The starting design was an 81-residue helical minibinder set against the At2g35280-like TPR domain-containing protein from Brassica.

Target sequence: MPKASNKPALANKYKTLVETCIKANNVDAHFVKGMLEYFQSQNQILGQHHIHTASEGGHLQGRYVYGVLLMAIGQTEKGVKIINKSKVFQWW

Starting binder: PKEKVEKILNQPKKFYLDDLRKMFADQLKKLFKDDDDDDDDDEELEEEEEEIIDEIMEDMDEKMEEYEEPLEKNLEKYLSQ

This is the structural model for those sequences.
Amino acid sequence: MPKASNKPALANKYKTLVETCIKANNVDAHFVKGMLEYFQSQNQILGQHHIHTASEGGHLQGRYVYGVLLMAIGQTEKGVKIINKSKVFQWW
Amino acid sequence: PKEKVEKILNQPKKFYLDDLRKMFADQLKKLFKDDDDDDDDDEELEEEEEEIIDEIMEDMDEKMEEYEEPLEKNLEKYLSQ
């Protein structure tokens, strides 16, 4: 399996993204930071907190993702309720 | 249409991960566009920015795929109650 040891270009691309997020410093940045912490850094707790922060600040896609991640960790009923509300809102 | 929407919402599939990928990709594009939209510039991303997004999405997609099984298991259990 290839390792990141020989992929400095990818590391630089993540750095560019992080710098962009720091500059923006809004609900969009919290959503991206949460996704990076959750999936790229494998820090589910911190990632979930950032995504939840984005959701509470009005980020609609962040609310949906927060629901999906709740389902992934076994809080399925809570996640399903959030997802159903989000999909209905986006559709209608 | 309403019955179609309910049928889609009740499908425990990896549609959730597809949604996550699209939402994250759209958000990345928005962050890179958020700068400089003053003069008569193009609304499209620069080629270099598209490359950054594409490579990050490829890596993130691989990591997101690991959550397909837990999502399916947890939904199946929930729907069986």

The binder's second and third helices lay across a largely hydrophobic face of the target that included Leu17, Val32, Met35, Phe39, Val68 and Met71. Polar contacts bordered it, including salt bridges to the target's Lys13 and Asp28. Every structure and binding effect here was a model's prediction, presumably a reasonable guess but never a measurement. Each step applied one or more swaps to the incumbent, the best design so far.

## Step 1: L31G/M60T

The binder's Leu31 had rested on target Val32, and its Met60 on target Met35, Leu36 and Phe39. The pair of swaps came out far behind in the prediction, with no reliable placement on the target. Both removed hydrophobic bulk, and glycine also tends to loosen helices, so either could have been responsible.

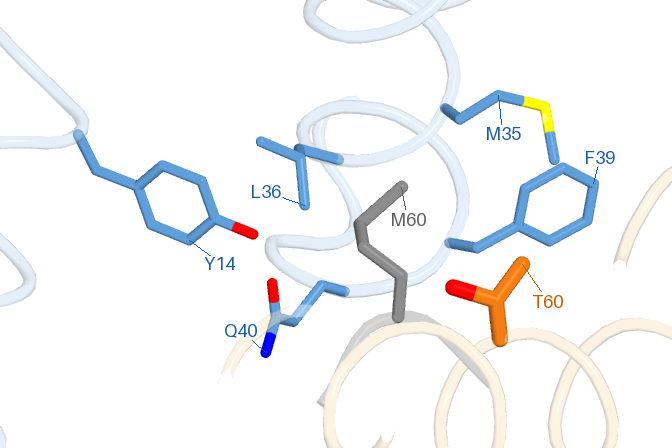
M60T near target Met35, Leu36 and Phe39, with the old side chain gray, the new one orange and target residues blue. Only one of the repeated predictions is pictured each time, with dashes for its possible hydrogen bonds; some don't hold up in repeat predictions, and the text doesn't count them.

## Step 2: Q27F

The binder's Gln27 had hydrogen-bonded to target Asp28 and His59 while lying against Phe31 and Val32. Phenylalanine came out well behind in the prediction. The binder shifted, and the ring met target Val18, Asp28, Ala29 and Val32. It could not replace the amide's hydrogen bonds, which probably helped position the helix.

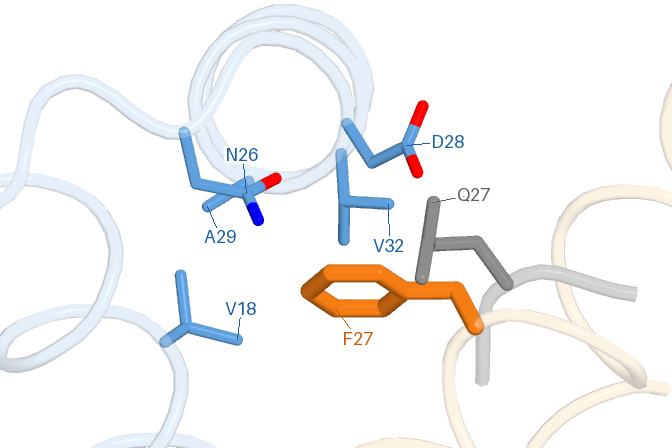
Q27F near target Val18, Asp28, Ala29 and Val32, with the old binder laid onto the new pose.

## Step 3: L71M

The binder's Leu71 had sat against target Val68, Met71 and Ala72. In the prediction, this swap fell far behind. The methionine kept the latter two partners but missed Val68, and the binder moved. Compact, branched leucine may have suited the spot better than a flexible chain, though the local change hardly explained so large a loss.

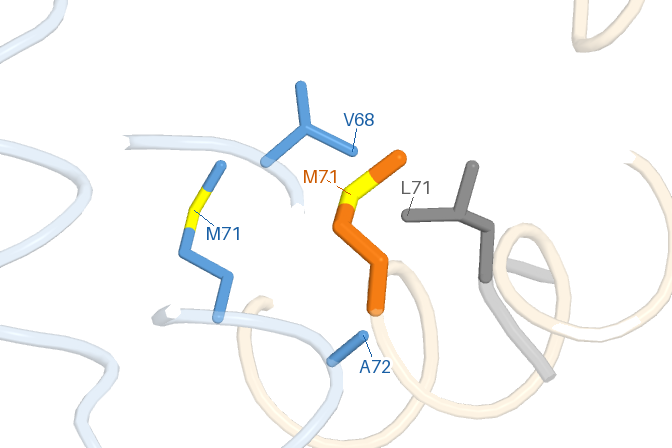
L71M beside target Val68, Met71 and Ala72.

## Step 4: D19F

The binder's Asp19 had leaned on target Tyr64 and hydrogen-bonded to it. The variant came out behind in the prediction. In a shifted pose, the new ring reached target Asp28, Phe31, His59 and Gln61, while binder Tyr16 lost its hydrophobic partners. The aspartate's hydrogen bond had plausibly helped hold this end of the helix in place.

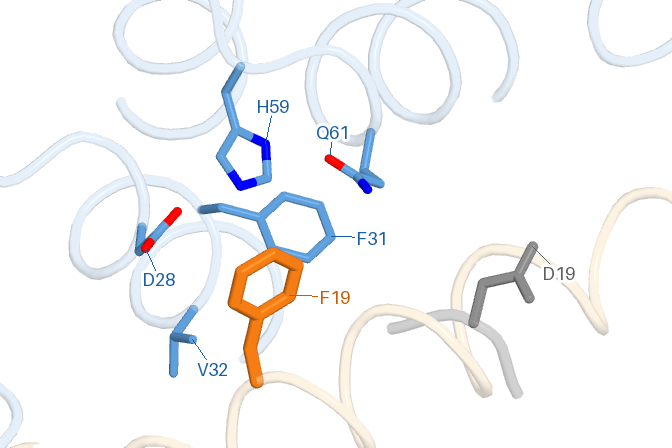
D19F near target Asp28, Phe31, His59 and Gln61, with the old binder laid onto the new pose.

## Step 5: L20F

The binder's Leu20 had nestled among target Phe39, Tyr64, Val65 and Val68. The prediction put the swap far behind. Phenylalanine traded Phe39 for Met35 on the target, the pose changed, and binder Tyr16 lost target Met71 and Ile83. The ring was probably too bulky for a site that leucine already filled.

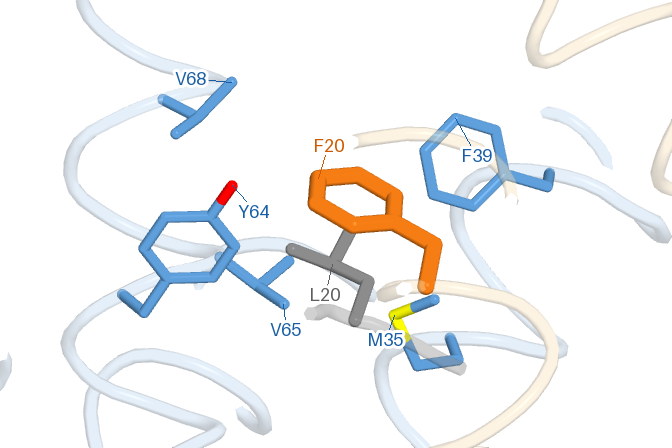
L20F among target Met35, Phe39, Tyr64, Val65 and Val68.

## Step 6: Y67V/E68L

The binder's Tyr67 had lain against target Tyr38 and Phe39 and hydrogen-bonded to Gln44, while its Glu68 had no consistent partner. Together the swaps came out ahead in the prediction, and both were carried forward.

Valine kept the aromatic partners without the hydrogen bond, and leucine only grazed target Val68, Leu69 and Ala72. Elsewhere, binder Val5 reached target Asn84 and binder Leu9 reached target Met71, though binder Tyr16 lost some packing. Trimming the ring or removing a charge beside a hydrophobic patch may have helped, but neither swap was tested alone.

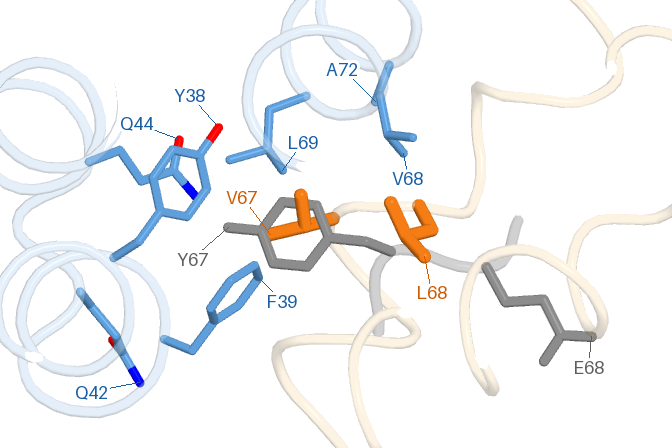
Y67V/E68L near target Tyr38, Phe39, Gln44, Val68, Leu69 and Ala72.

## Step 7: E55V/Y78K

In the new incumbent, binder Glu55 touched target Leu10, and binder Tyr78 covered target Thr76, Glu77 and Val80. This combination landed far behind in the prediction. The binder shifted, leaving the valine just brushing target Lys7 and the lysine just brushing target Ala72. Losing an acid near the target's lysines, or putting a charge near its Val80, could each have hurt.

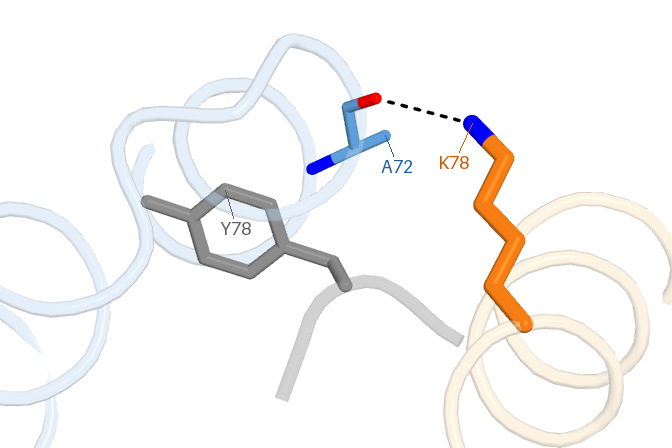
Y78K near target Ala72, with the old binder laid onto the new pose.

## Step 8: D59T/M60L

The binder's Asp59 had hydrogen-bonded to target Tyr14, and its Met60 now lay against target Phe39 and Gln40. The incumbent stayed, as the variant came out far behind in the prediction. In the altered pose, threonine lost the bond and scarcely reached target Gln40, while leucine kept only Phe39. Shorter reach at either position was a plausible cause.

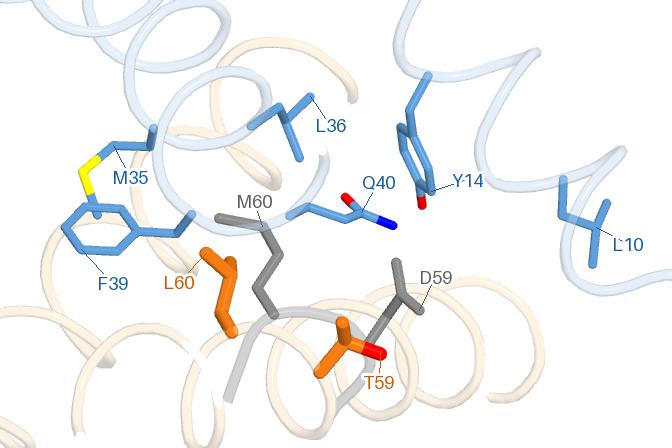
D59T/M60L near target Tyr14, Phe39 and Gln40.

## Step 9: P70D

The binder's Pro70 had made only glancing contact with target Ala72. Aspartate came out a long way behind in the prediction, and no dependable pose emerged. So small a contact did not explain this; proline may have shaped the third helix in a way the interface needed.

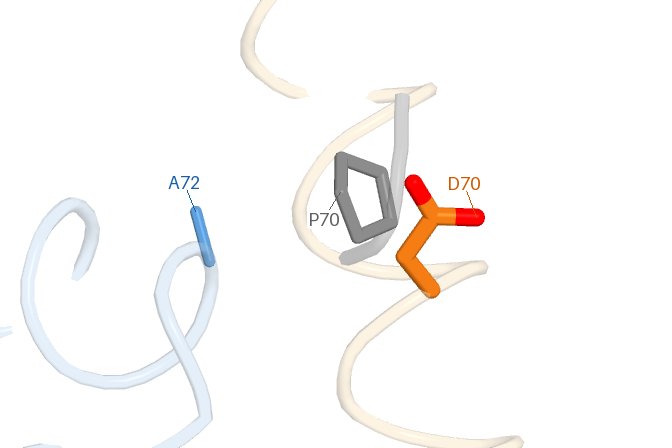
P70D near target Ala72, with the variant laid onto the earlier design's pose.

## Step 10: F24L/N74Q

The binder's Phe24 had pressed against target Val32, Met35 and Leu36, and its Asn74 had hydrogen-bonded to the backbone of target Met71 and Ala72. The prediction placed the pair far behind. As the binder moved, leucine met target Leu17 instead, and glutamine bonded to the target's Met71 backbone and Thr76. Either a poorly filled hydrophobic site or an overlong amide could have upset the fit.

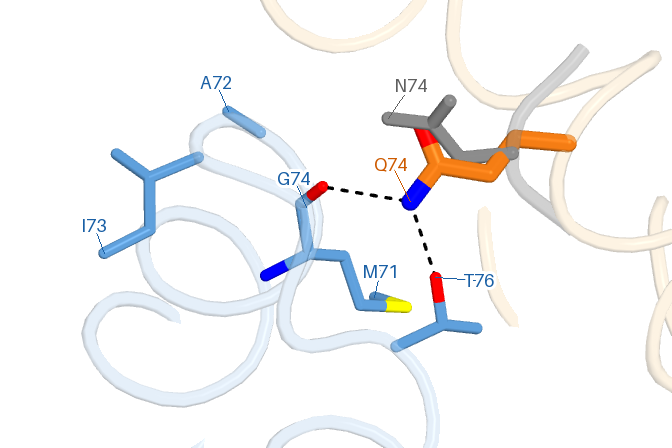
N74Q beside target Met71, Ala72 and Thr76.

## Step 11: L28I

The binder's Leu28 had rested on target Leu17. Its isomer came out behind in the prediction. Isoleucine kept Leu17 and added target Val32, but binder Leu9 lost target Met71 and Val80. The local contacts did not account for the result, although branching nearer the backbone may have subtly changed how the helices sat.

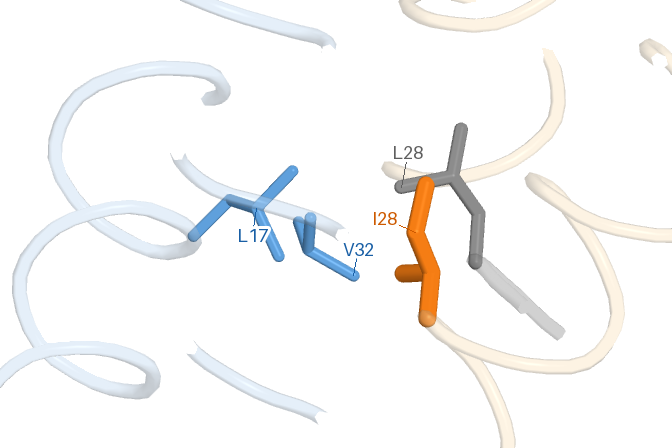
L28I beside target Leu17 and Val32.

## Step 12: Y78V

The binder's Tyr78 still lay over target Thr76, Glu77 and Val80. With valine there, the design came out ahead in the prediction and became the incumbent.

Valine kept Thr76 and Glu77 but released Val80. That target residue was now met by binder Val5, and binder Lys4 hydrogen-bonded to the backbone of target Asn84, while a few hydrophobic contacts elsewhere lapsed. A small, nonpolar side chain may have let the first helix settle better, which the long, charged lysine of step 7 need not have done.

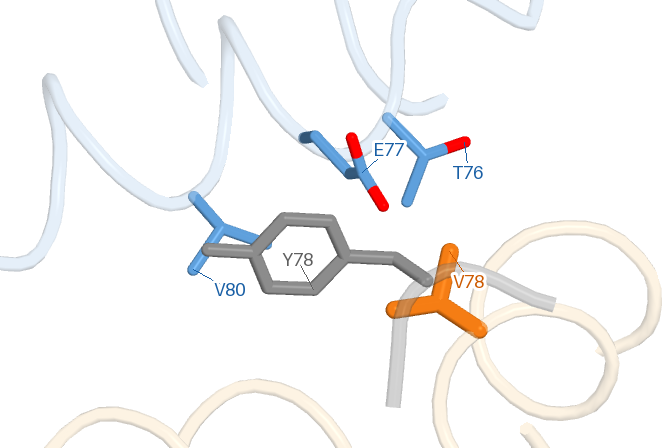
Y78V beside target Thr76, Glu77 and Val80.

## Step 13: Q27F

This swap returned on the updated incumbent, where binder Gln27 still bonded to target Asp28 and His59 and touched Phe31 and Val32. Once more it came out far behind in the prediction, this time without a trustworthy pose. The changes elsewhere had apparently not made the amide dispensable.

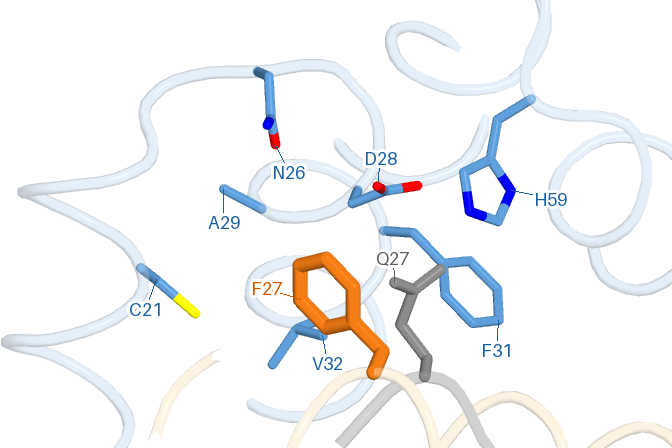
Q27F near target Asp28, Phe31, Val32 and His59, with the variant laid onto the earlier design's pose.

## Step 14: E65K

The binder's Glu65 had made no lasting contact with the target. Reversing its charge left the design far behind in the prediction. Lysine found no steady partner either, yet the pose shifted and binder Lys4 and Val5 lost their contacts with target Asn84 and Val80. No direct contact explained this; altered electrostatics within the binder was one possibility.

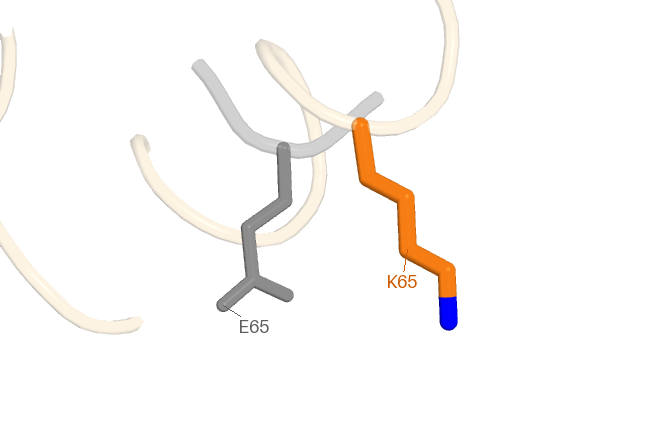
E65K, with no target residue close enough to be drawn.

## Step 15: D19F/L31G

The binder's Asp19 still hydrogen-bonded to target Tyr64, and its Leu31 still touched target Val32. Far behind was where this pair finished in the prediction, with no credible placement. D19F had already trailed alone, and both variants containing L31G lacked a clear pose, which cast suspicion on the glycine without isolating its effect.

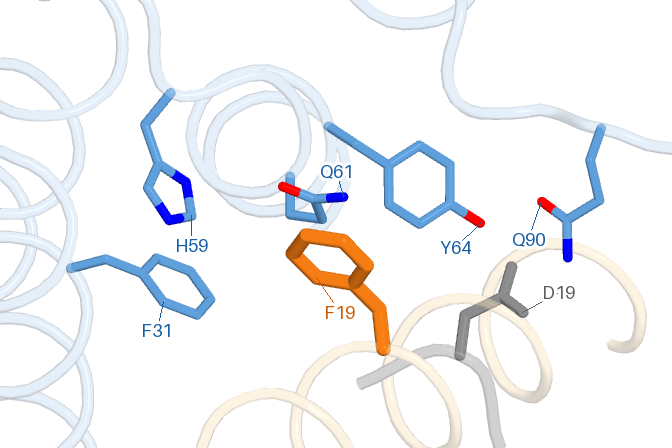
D19F near target Gln61 and Tyr64, with the variant laid onto the earlier design's pose.

## Step 16: Q27F/L71M

Binder Gln27 had retained its bonds to target Asp28 and His59, while binder Leu71 now touched only target Met71. The combination came out well behind in the prediction. In a shifted pose, phenylalanine lay on target Asp28, Ala29 and Val32, and methionine on target Val68, Met71 and Ala72. The wider methionine contact apparently could not offset the lost hydrogen bonds, and each swap had also trailed alone.

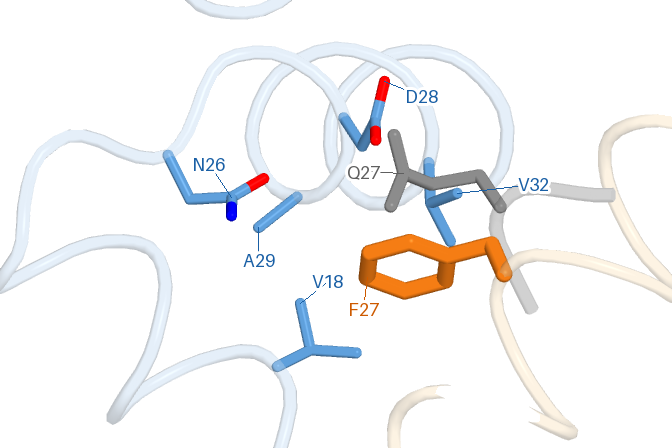
Q27F near target Asp28, Ala29 and Val32, with the old binder laid onto the new pose.

## What the predictions favored

The best design was the incumbent from step 12, carrying Y67V/E68L/Y78V. It came out far ahead of the start in the prediction, with a confidently modelled interface.

Final binder: PKEKVEKILNQPKKFYLDDLRKMFADQLKKLFKDDDDDDDDDEELEEEEEEIIDEIMEDMDEKMEEVLEPLEKNLEKVLSQ

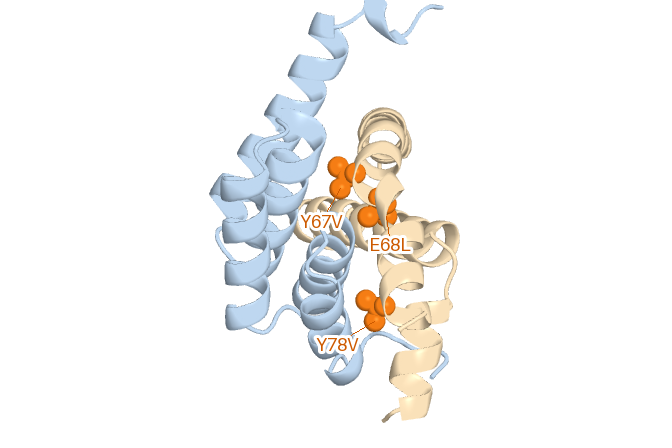
The final complex, with the target pale blue, the binder pale orange and the side chains changed from the start as orange spheres.

The predictions favored a hydrophobic center with closely matched shapes: binder Leu20 on target Val65 and Val68, binder Phe24 and Met60 around target Met35, binder Leu28 and Leu31 on target Val32, and binder Leu71 on target Met71. Around it they favored polar partners: Gln27 for target Asp28 and His59, Asp19 for target Tyr64, Asp59 for target Tyr14, and Asn74 for the target backbone at Met71 and Ala72. The evidence for binder positions 24, 31, 59, 60 and 74 came only from paired swaps.

Small, nonpolar valine was preferred at binder position 78 and, together with Leu68, at 67. These changes accompanied a wider interface, in which binder Lys4, Val5 and Ile8 lay along the target patch formed by Val80, Asn84 and Trp92. The predictions argued against phenylalanine at binder positions 19, 20 and 27, against even conservative replacements for Leu28 and Leu71, and against treating Glu65 and Pro70 as free to change just because they made little or no contact with the target.